The target is a small ubiquitin-related modifier (SUMO) from Chlamydomonadales.

Target sequence: MADVKAEAKAEVINITIKTSDGEVAFKIKKSTKMSKVFAAYAQKKGVPEGHYRFVLDGARIGNDVTAAEIGLEDGDSIDAYVEQLGG

Starting nanobody, numbered sequentially along the chain: QVQLVESGGGVVQAGGSLRLSCAASGSDFRLIVGAWYRQAPGNVRRLVAAIRISGESANYEDSVRGRFTISRDNAENTVSLQMNSLKPEDTAIYYCNVLAVPIPTGPTRWSWGQGTQVTVSS

The predicted pose of the binder on its target:
């Protein structure tokens, strides 16, 4: 008797991160922390973590949220901007 | 800073419905994301539903999909959760969580409600 279905698979979505240089696609679970995605983006661009700020719907989004928590859906994009360096 | 007032919790029989409401107030701000989380006894707090305020995009935990509907009222700065076909396993403290940007400018900030109890009796 199967009294509990196995944990539901985390929904997987395709998103893009866009800069003036172009865009990079990511396939992520909705349970993925955005810090992981942003770190992967920085690594692909060959820059340190913290080099970019990331913006969804005109608001800078932080690192400690999941894709689901900020309402990302398949096909969504996030804008990346170089952080202003003060020195 | 954003103040959140949650309402609509309570005790309901299985199969029943409740509507949770979360009204945001304070200094001038723009909401970006509204969300409801829940925490059952002995469990971690988990996302139930989230909605982007600029659009109709919503995300749901699998166990509530089709039964719960998250919505927003931009004029009232309110995020609501309509909970239908309630089950005993929906029993939890429900927390409102919003992402807001101060107007005209300021740091984006998550704010949490105090929590409201929902109890579903069989």
């Amino acid at each position: 008797m199967a009294d509990v279905k196995a944990e539901a698979k985390a929904e997987v979505i395709n998103i893009t991160i866009k800069t003036s240089d172009g865009e990079v696609a990511f396939k992520i679970k909705k349970s993925t922390k955005m810090s992981k995605v942003f770190a992967a983006y920085a690594q692909k661009k060959g820059v340190p973590e913290g080099h970019y700020r990331f913006v969804l719907d005109g608001a800078r989004i932080g690192n400690d949220v999941t894709a689901a928590e900020i309402g990302l859906e398949d096909g969504d994009s996030i804008d990346a901007y170089v952080e202003q360096l003060g020195g | 800073q954003v103040q959140l007032v949650e309402s609509g919790g309570g005790v309901v029989q299985a199969g029943g419905s409740l509507r949770l409401s979360c009204a945001a107030s304070g200094s001038d701000f723009r909401l970006i994301v509204g969300a409801w989380y829940r925490q059952a006894p002995g469990n971690v707090r988990r996302l139930v539903a989230a909605i982007r305020i600029s659009g109709e995009s919503a995300n749901y935990e699998d166990s509530v999909r089709g039964r719960f509907t998250i919505s927003r009222d931009n004029a009232e700065n309110t995020v609501s959760l309509q909970m239908n076909s309630l089950k005993p396993e929906d029993t939890a403290i429900y927390y409102c969580n919003v992402l807001a940007v101060p107007i005209p400018t300021g740091p984006t900030r998550w704010s949490w409600g105090q929590g409201t109890q929902v109890t579903v009796s069989s």

Every structure and outcome here comes from a model's prediction, not from an experiment.

Do the binder edits Ile32Leu, Ser57Ala, Asn59Asp and Thr108Asp increase predicted binding, decrease it or leave it unchanged?

Prediction: Decreased. The mutant has no reliable pose, so the starting design remains the template, the best design so far. There, Ile32 (CDR1) rests on target Ala59 and Ser57 (CDR2) on target Glu73. Asn59 (CDR2) hydrogen-bonds to target Lys30 and the backbone of Gly71 and Leu72, and Thr108 (CDR3) to the backbone of target Arg60. Two new negative charges may suit this largely acidic surface poorly.

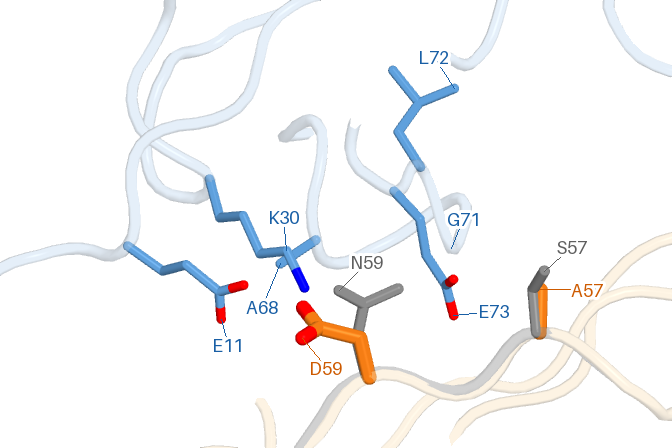
Asn59Asp and Ser57Ala laid onto the template's pose near target Lys30, Gly71 and Glu73, with old side chains gray, new ones orange and target residues blue. Each close-up shows one of several predicted models, with close polar atoms joined by dashes; the description keeps to bonds found in a majority of the models.

Is predicted binding impaired by Gly55Lys and Leu99Ile?

Prediction: Not at all; it is enhanced, and this mutant becomes the template. In CDR2, Gly55 had no stable contact, whereas lysine brushes target Asp76 and may offer a favorable charge. In CDR3, residue 99 trades a faint contact with target Ile61 for faint ones with Ala59 and Ile70. Binder Arg52 gains a hydrogen bond to the target's Gly71 backbone, and Val101 meets target Ala59, while Trp110 leaves target Ile70.

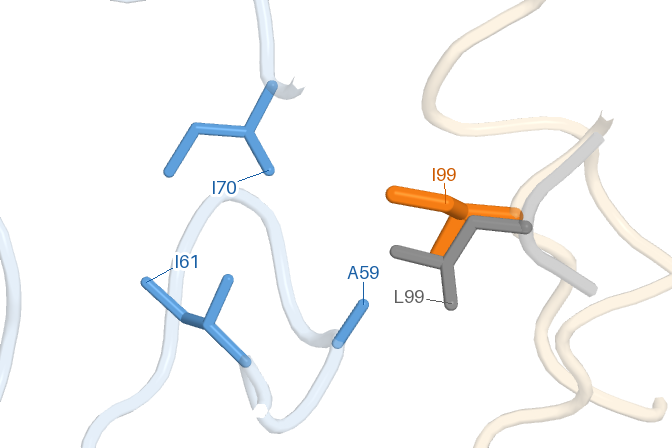
Leu99Ile beside target Ala59, Ile61 and Ile70.

Do Arg30Tyr, Arg52Ser and Val101Pro impair modelled binding?

Prediction: Yes, severely, and no dependable pose remains. In the template, Arg30 (CDR1) hydrogen-bonds to the backbone of target Asp57, and Val101 (CDR3) rests on target Ala59. Arg52 (CDR2) forms salt bridges with target Asp57 and Asp76 and lies against Leu56 and Gly71. That looks like the most to lose, though this mutant cannot separate the edits.

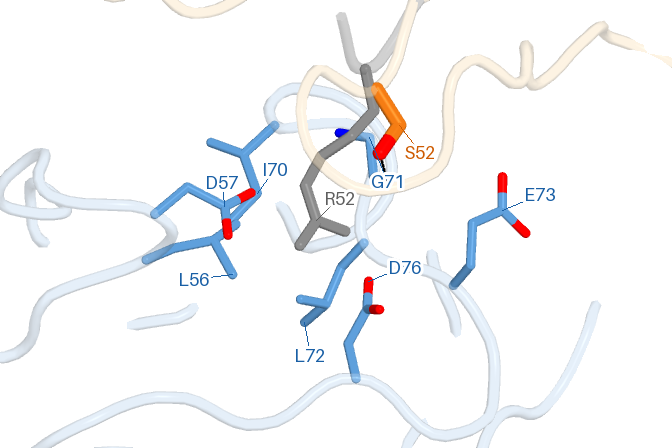
Arg52Ser near target Leu56, Asp57, Gly71 and Asp76.

Are Ile32Val, Thr108Arg and Trp110Ile together enhancing, neutral or detrimental for predicted affinity?

Prediction: Strongly detrimental, with the binder's placement uncertain. The template's Ile32 contacts target Asp57 and Ala59, Thr108 bonds to the target's Arg60 backbone, and Trp110 (CDR3) covers target Val65. An arginine near Arg60 could be repelled, and isoleucine offers less surface than tryptophan.

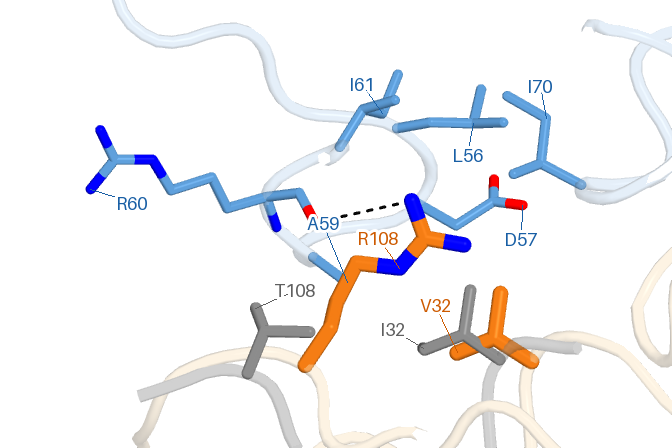
Thr108Arg and Ile32Val near target Asp57, Ala59 and Arg60.

Is the mutant carrying only Arg52Ser predicted to bind worse than the template?

Prediction: Yes, far worse. This edit alone is enough to leave the pose unresolved. Serine is too short to reach across target Leu56 and Gly71 and has no charge to pair with Asp57 and Asp76, so the arginine appears to be an anchor.

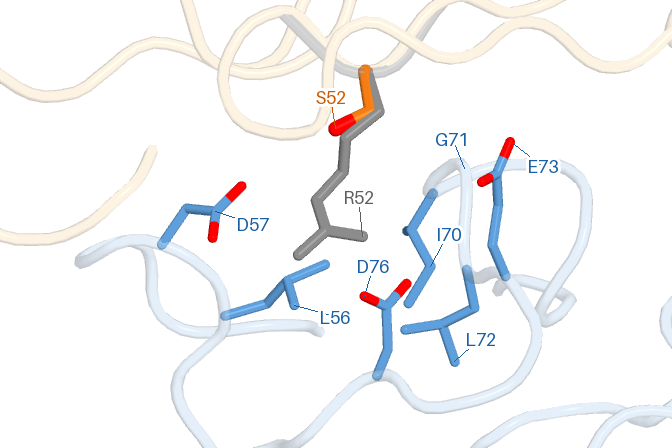
Arg52Ser laid onto the template's pose near target Leu56, Asp57 and Asp76.

Could Val33Tyr, Ala50Glu, Val101Met and Trp110Phe give the binder a tighter predicted hold?

Prediction: No, a much looser one, without a trustworthy pose. In the template, Val33 (CDR1), Val101 and Trp110 sit against target Ile70, Ala59 and Val65, respectively, while Ala50 (CDR2) grazes target Ala68 and Glu69. Tyrosine may crowd Ile70, and the new glutamate would face the like charge of Glu69.

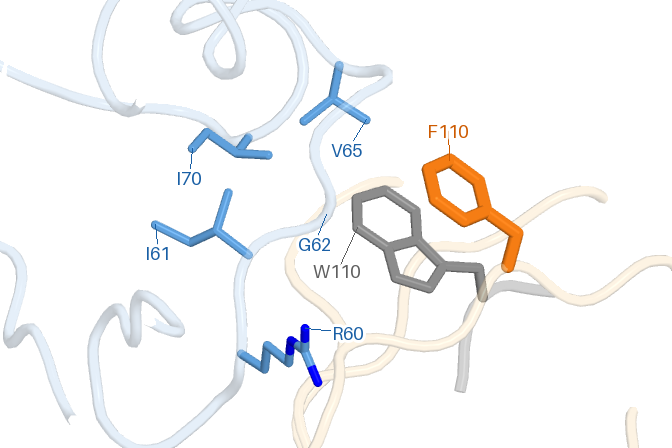
Trp110Phe near target Ile61, Val65 and Ile70.

Do Ile32Asp, Lys55His and Trp110Tyr raise predicted binding, lower it or leave it unchanged?

Prediction: They lower it sharply, and the binder finds no convincing position. Aspartate would bring a negative charge where Ile32 meets target Asp57 and Ala59. Histidine gives up most of the positive charge near target Asp76, and tyrosine offers target Val65 a smaller ring. Any of these could contribute.

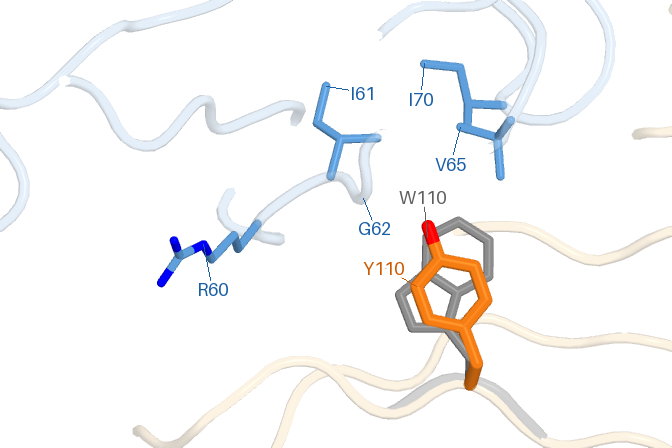
Trp110Tyr laid onto the template's pose near target Ile61, Val65 and Ile70.

Is modelled binding impaired by Ile32Val alone?

Prediction: No, it is enhanced, and the mutant becomes the template. Isoleucine touched target Asp57 and Ala59, while valine keeps Ala59. A smaller nonpolar side chain may fit more comfortably by the charged Asp57, though the contacts show no clear gain. The earlier loss with Ile32Val therefore probably came from Thr108Arg, Trp110Ile or both.

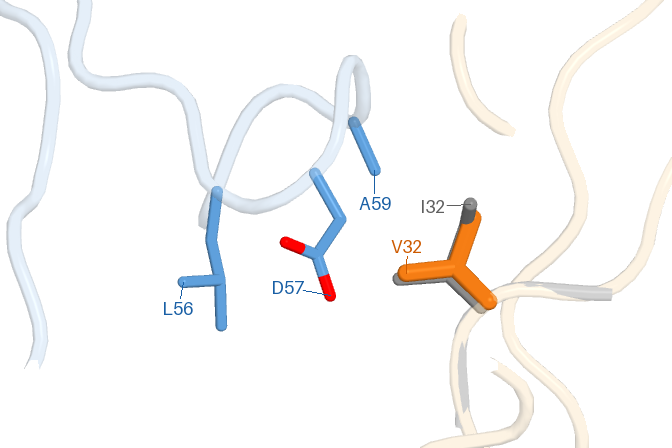
Ile32Val beside target Leu56, Asp57 and Ala59.

Do Arg52Phe, Ser54Asn and Asn59Val impair predicted binding?

Prediction: Yes, greatly, leaving no credible pose. Phenylalanine has bulk but cannot make the salt bridges to target Asp57 and Asp76. The other CDR2 edits alter Ser54, which hydrogen-bonds to target Asp57, and remove the amide that bonds to target Lys30. Losing the arginine could well be sufficient.

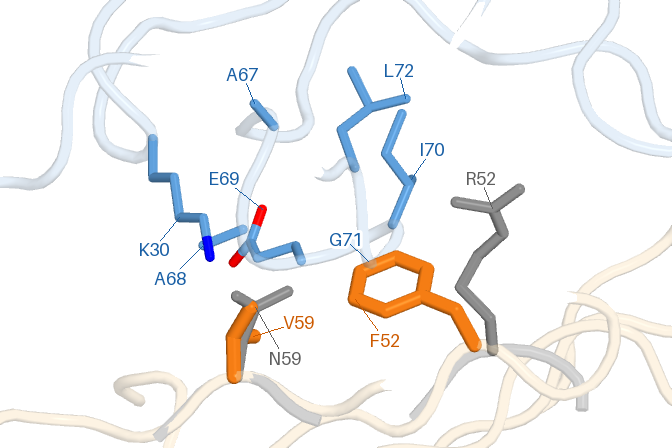
Arg52Phe and Asn59Val laid onto the template's pose near target Lys30, Glu69 and Gly71.

Is the effect of Ile99Leu, Ile103Leu, Thr108Ser and Arg109Asp on computed affinity enhancing, neutral or detrimental?

Prediction: Enhancing, and all four CDR3 edits enter the template. The restored Leu99 settles against target Ala59, which isoleucine only grazed. Ser108 keeps threonine's contact with target Ala59 and its hydrogen bond to the Arg60 backbone. Residues 103 and 109 make no lasting contact before or after, and binder Ala50 now packs against target Glu69. Snugger packing may explain the gain, but no single edit can claim it.

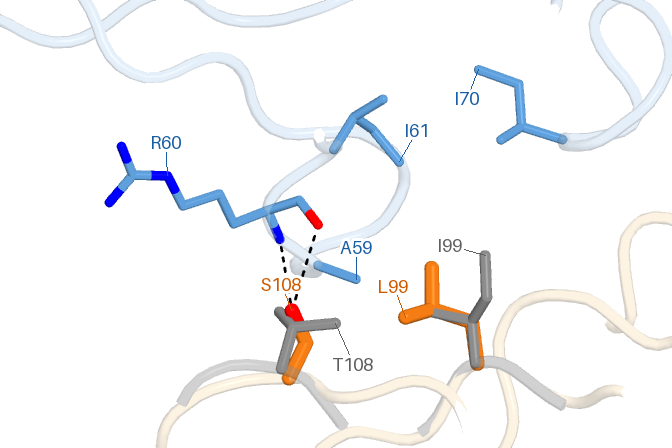
Thr108Ser and Ile99Leu beside target Ala59, Arg60 and Ile70.

Is the mutant with Ile53Met, Glu56Thr and Ala58Gly predicted to bind worse than the template?

Prediction: No, it is better and becomes the template. None of the new CDR2 residues holds a contact, and binder residue 58 loses its light touch on target Glu73. Binder Lys55, however, gains a salt bridge to Glu73, while Asn59 loses its bond to target Lys30 and Val32 sits clear of target Asp57. The benefit may be indirect, through a reshaped loop or one less negative charge near an acidic patch.

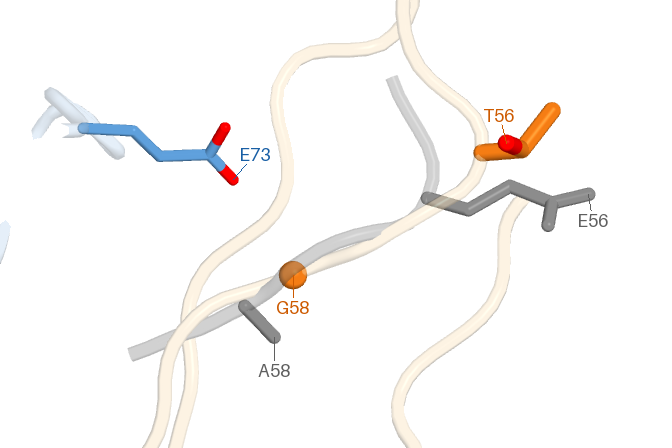
Ala58Gly and Glu56Thr near target Glu73.

Could Asn59Gln tighten the binder's modelled hold?

Prediction: No, the hold stays similar, and the template is kept. Asparagine now only skims target Lys30, Ala68 and Gly71. The longer glutamine hydrogen-bonds to Lys30 and the backbone of Gly71 and Leu72. These bonds bring no evident advantage, perhaps because they merely replace bonds to water.

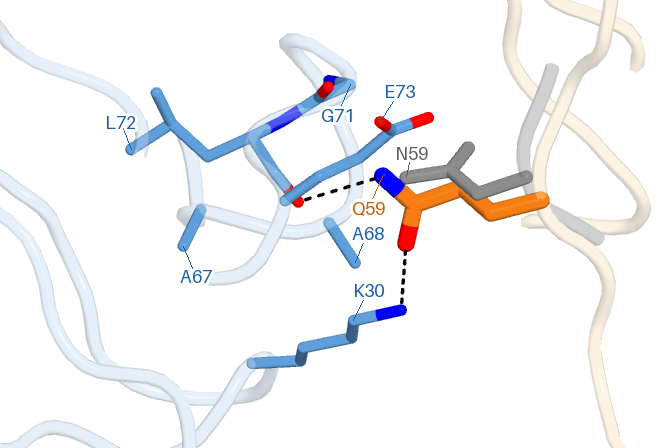
Asn59Gln beside target Lys30, Gly71 and Leu72.

With Arg52Val and Ser108Glu, is predicted binding increased, decreased or unchanged?

Prediction: Greatly decreased, with no settled pose. Valine is another uncharged replacement that cannot pair with target Asp57 and Asp76. Glutamate also removes the small hydroxyl side chain that fits by target Ala59 and Arg60, but its own cost cannot be separated out.

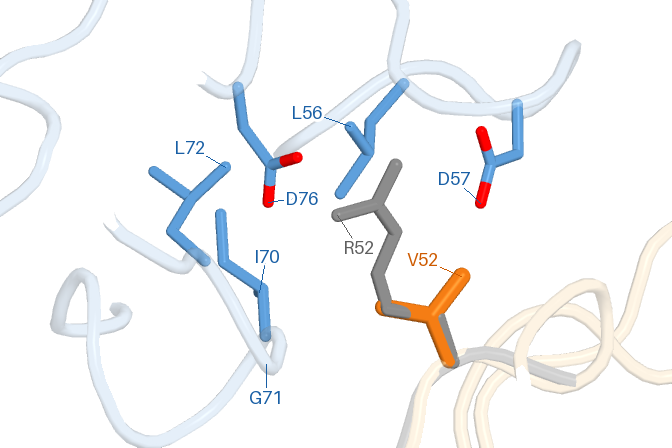
Arg52Val laid onto the template's pose near target Leu56, Asp57 and Asp76.

Is computed binding impaired by Gly58Leu, Leu99Trp, Ser108Gln and Trp110His?

Prediction: Yes, impaired. Trp99 spreads beyond target Ala59 to Leu56, Arg60, Ile61 and Ile70, and Gln108 keeps the bond to the target's Arg60 backbone while also pressing against that residue. Binder Leu58 makes no stable contact. His110 only grazes target Val65, where tryptophan covered Val65 and Ile70, and the pose moves. The bulk at 99 may displace the binder, or the lost packing at 110 may outweigh the new contacts.

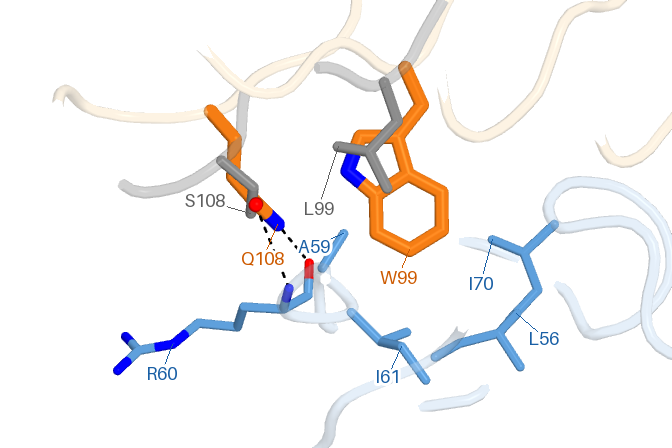
Leu99Trp and Ser108Gln near target Ala59, Arg60, Ile61 and Ile70.

Do Lys55Ser and Ser108Gly impair predicted binding to the target?

Prediction: Yes, binding is impaired. Lys55 formed salt bridges with target Glu73 and Asp76, whereas serine only hydrogen-bonds to Glu73. Gly108 loses the bond to the target's Arg60 backbone and scarcely reaches Ala59. New hydrogen bonds from binder Ser57 to target Glu73 and binder Asn59 to target Lys30 apparently do not compensate.

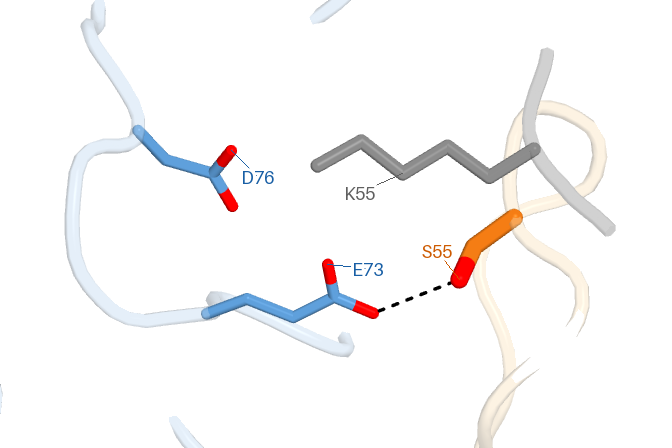
Lys55Ser beside target Glu73 and Asp76.

Are Ala100Ser, Leu103Gly and Thr105Ser enhancing, neutral or detrimental for modelled affinity?

Prediction: Neutral, so the template stays. These CDR3 positions have no persistent target contact with either set of side chains, which probably explains their tolerance. Binder Ser57 gains a hydrogen bond to target Glu73 without apparent benefit.

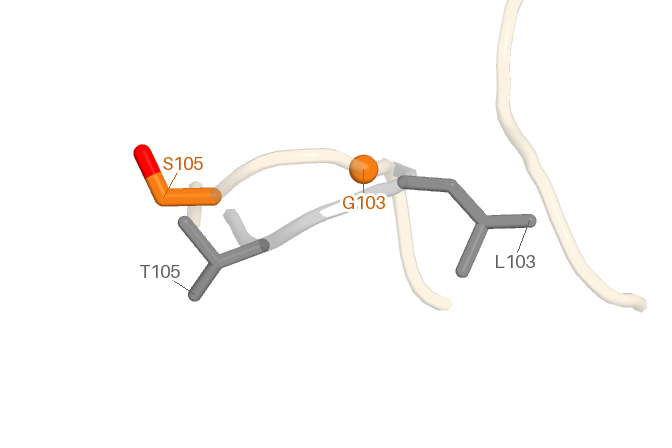
Leu103Gly and Thr105Ser, with no target residue close enough to be drawn.

Is the Arg52Glu mutant predicted to bind worse than the template?

Prediction: Yes, much worse, and no reliable pose emerges. Glutamate puts a negative charge where arginine paired with target Asp57 and Asp76, likely turning attraction into repulsion. Since serine alone also loses the pose, the absence of arginine seems damaging enough by itself.

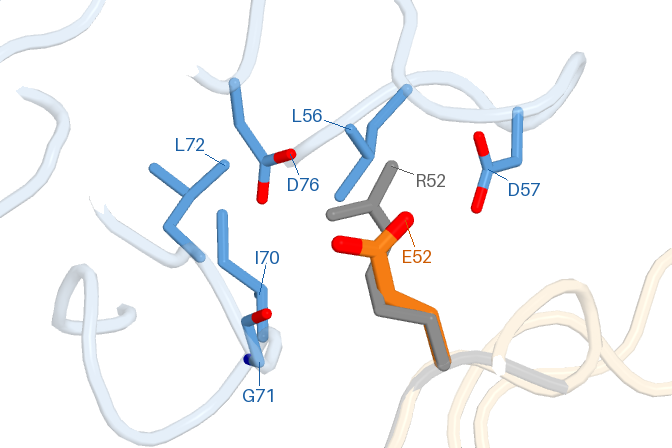
Arg52Glu laid onto the template's pose near target Asp57, Gly71 and Asp76.

Could Arg30Tyr alone give a tighter predicted hold?

Prediction: No, the hold is about the same, and the template is retained. The arginine's hydrogen bond to the target's Asp57 backbone gives way to light contacts with target Asp57 and Gly58, while binder Val32 packs against Asp57. The bond seems dispensable, which fits Arg52Ser being the main problem when these two edits came together.

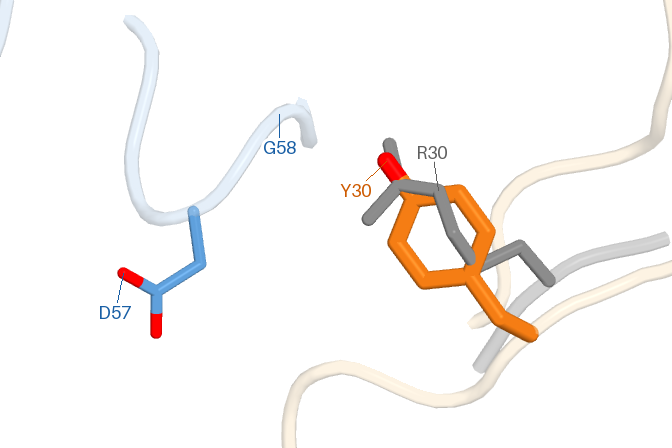
Arg30Tyr beside target Asp57 and Gly58.

Do Val33Phe, Asn59Gln, Val101Lys and Ser108Trp increase predicted binding, decrease it or leave it unchanged?

Prediction: They decrease it greatly, and the pose becomes uncertain. Asn59Gln was neutral alone, so suspicion falls on the others. Phenylalanine may crowd target Ile70, lysine brings charge to a nonpolar contact with target Ala59, and tryptophan may not fit where serine bonds to the target's Arg60 backbone.

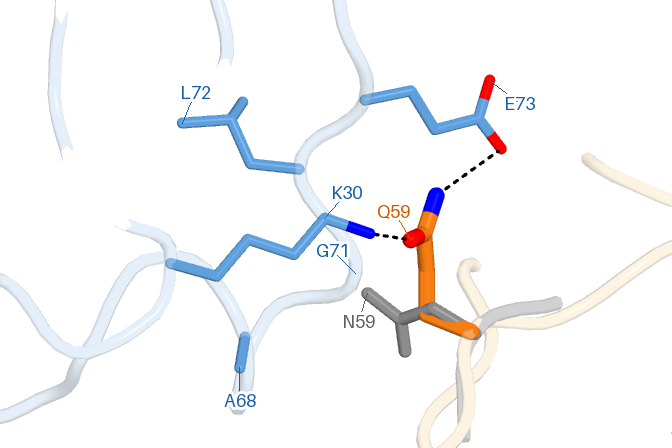
Asn59Gln near target Lys30, Gly71 and Leu72.

The best design overall is the template that emerges from the mutant with Ile53Met, Glu56Thr and Ala58Gly. It also carries Ile32Val, Gly55Lys, Ile103Leu, Thr108Ser and Arg109Asp, with position 99 back to leucine. It is predicted to bind far better than the start, and its interface is modelled with confidence.

Final sequence: QVQLVESGGGVVQAGGSLRLSCAASGSDFRLVVGAWYRQAPGNVRRLVAAIRMSKTSGNYEDSVRGRFTISRDNAENTVSLQMNSLKPEDTAIYYCNVLAVPLPTGPSDWSWGQGTQVTVSS

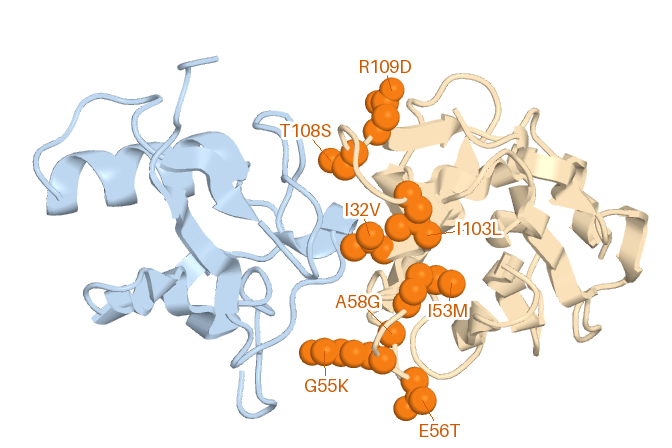
The whole final complex, with the target pale blue, the binder pale orange and side chains that differ from the start as orange spheres.

Against this target, the predictions favor positive charge in CDR2, facing the target's acidic loop residues. Binder Arg52 has the clearest support: it bridges target Asp57 and Asp76, and every mutant replacing it loses its pose. Lys55 adds salt bridges to target Glu73 and Asp76, and Ser54 hydrogen-bonds to target Asp57.

The predictions also favor modest nonpolar side chains, with binder Val32, Leu99 and Val101 around target Ala59 and Val33 against target Ile70. Position 110 seems to need tryptophan to cover target Val65 and Ile70, and position 108 a small serine or threonine by the target's Arg60 backbone, although both are only tested alongside other edits. Framework Tyr37 and Leu47, never edited, meet the target's helix at Ala68 and Glu69.

Binder positions 30, 59, 100, 103 and 105 allow some variation. The predictions argue most firmly against removing Arg52, and more tentatively against acidic side chains that face the target's acidic residues or extra bulk at 33, 99 and 108. More contacts alone do not make a better predicted binder.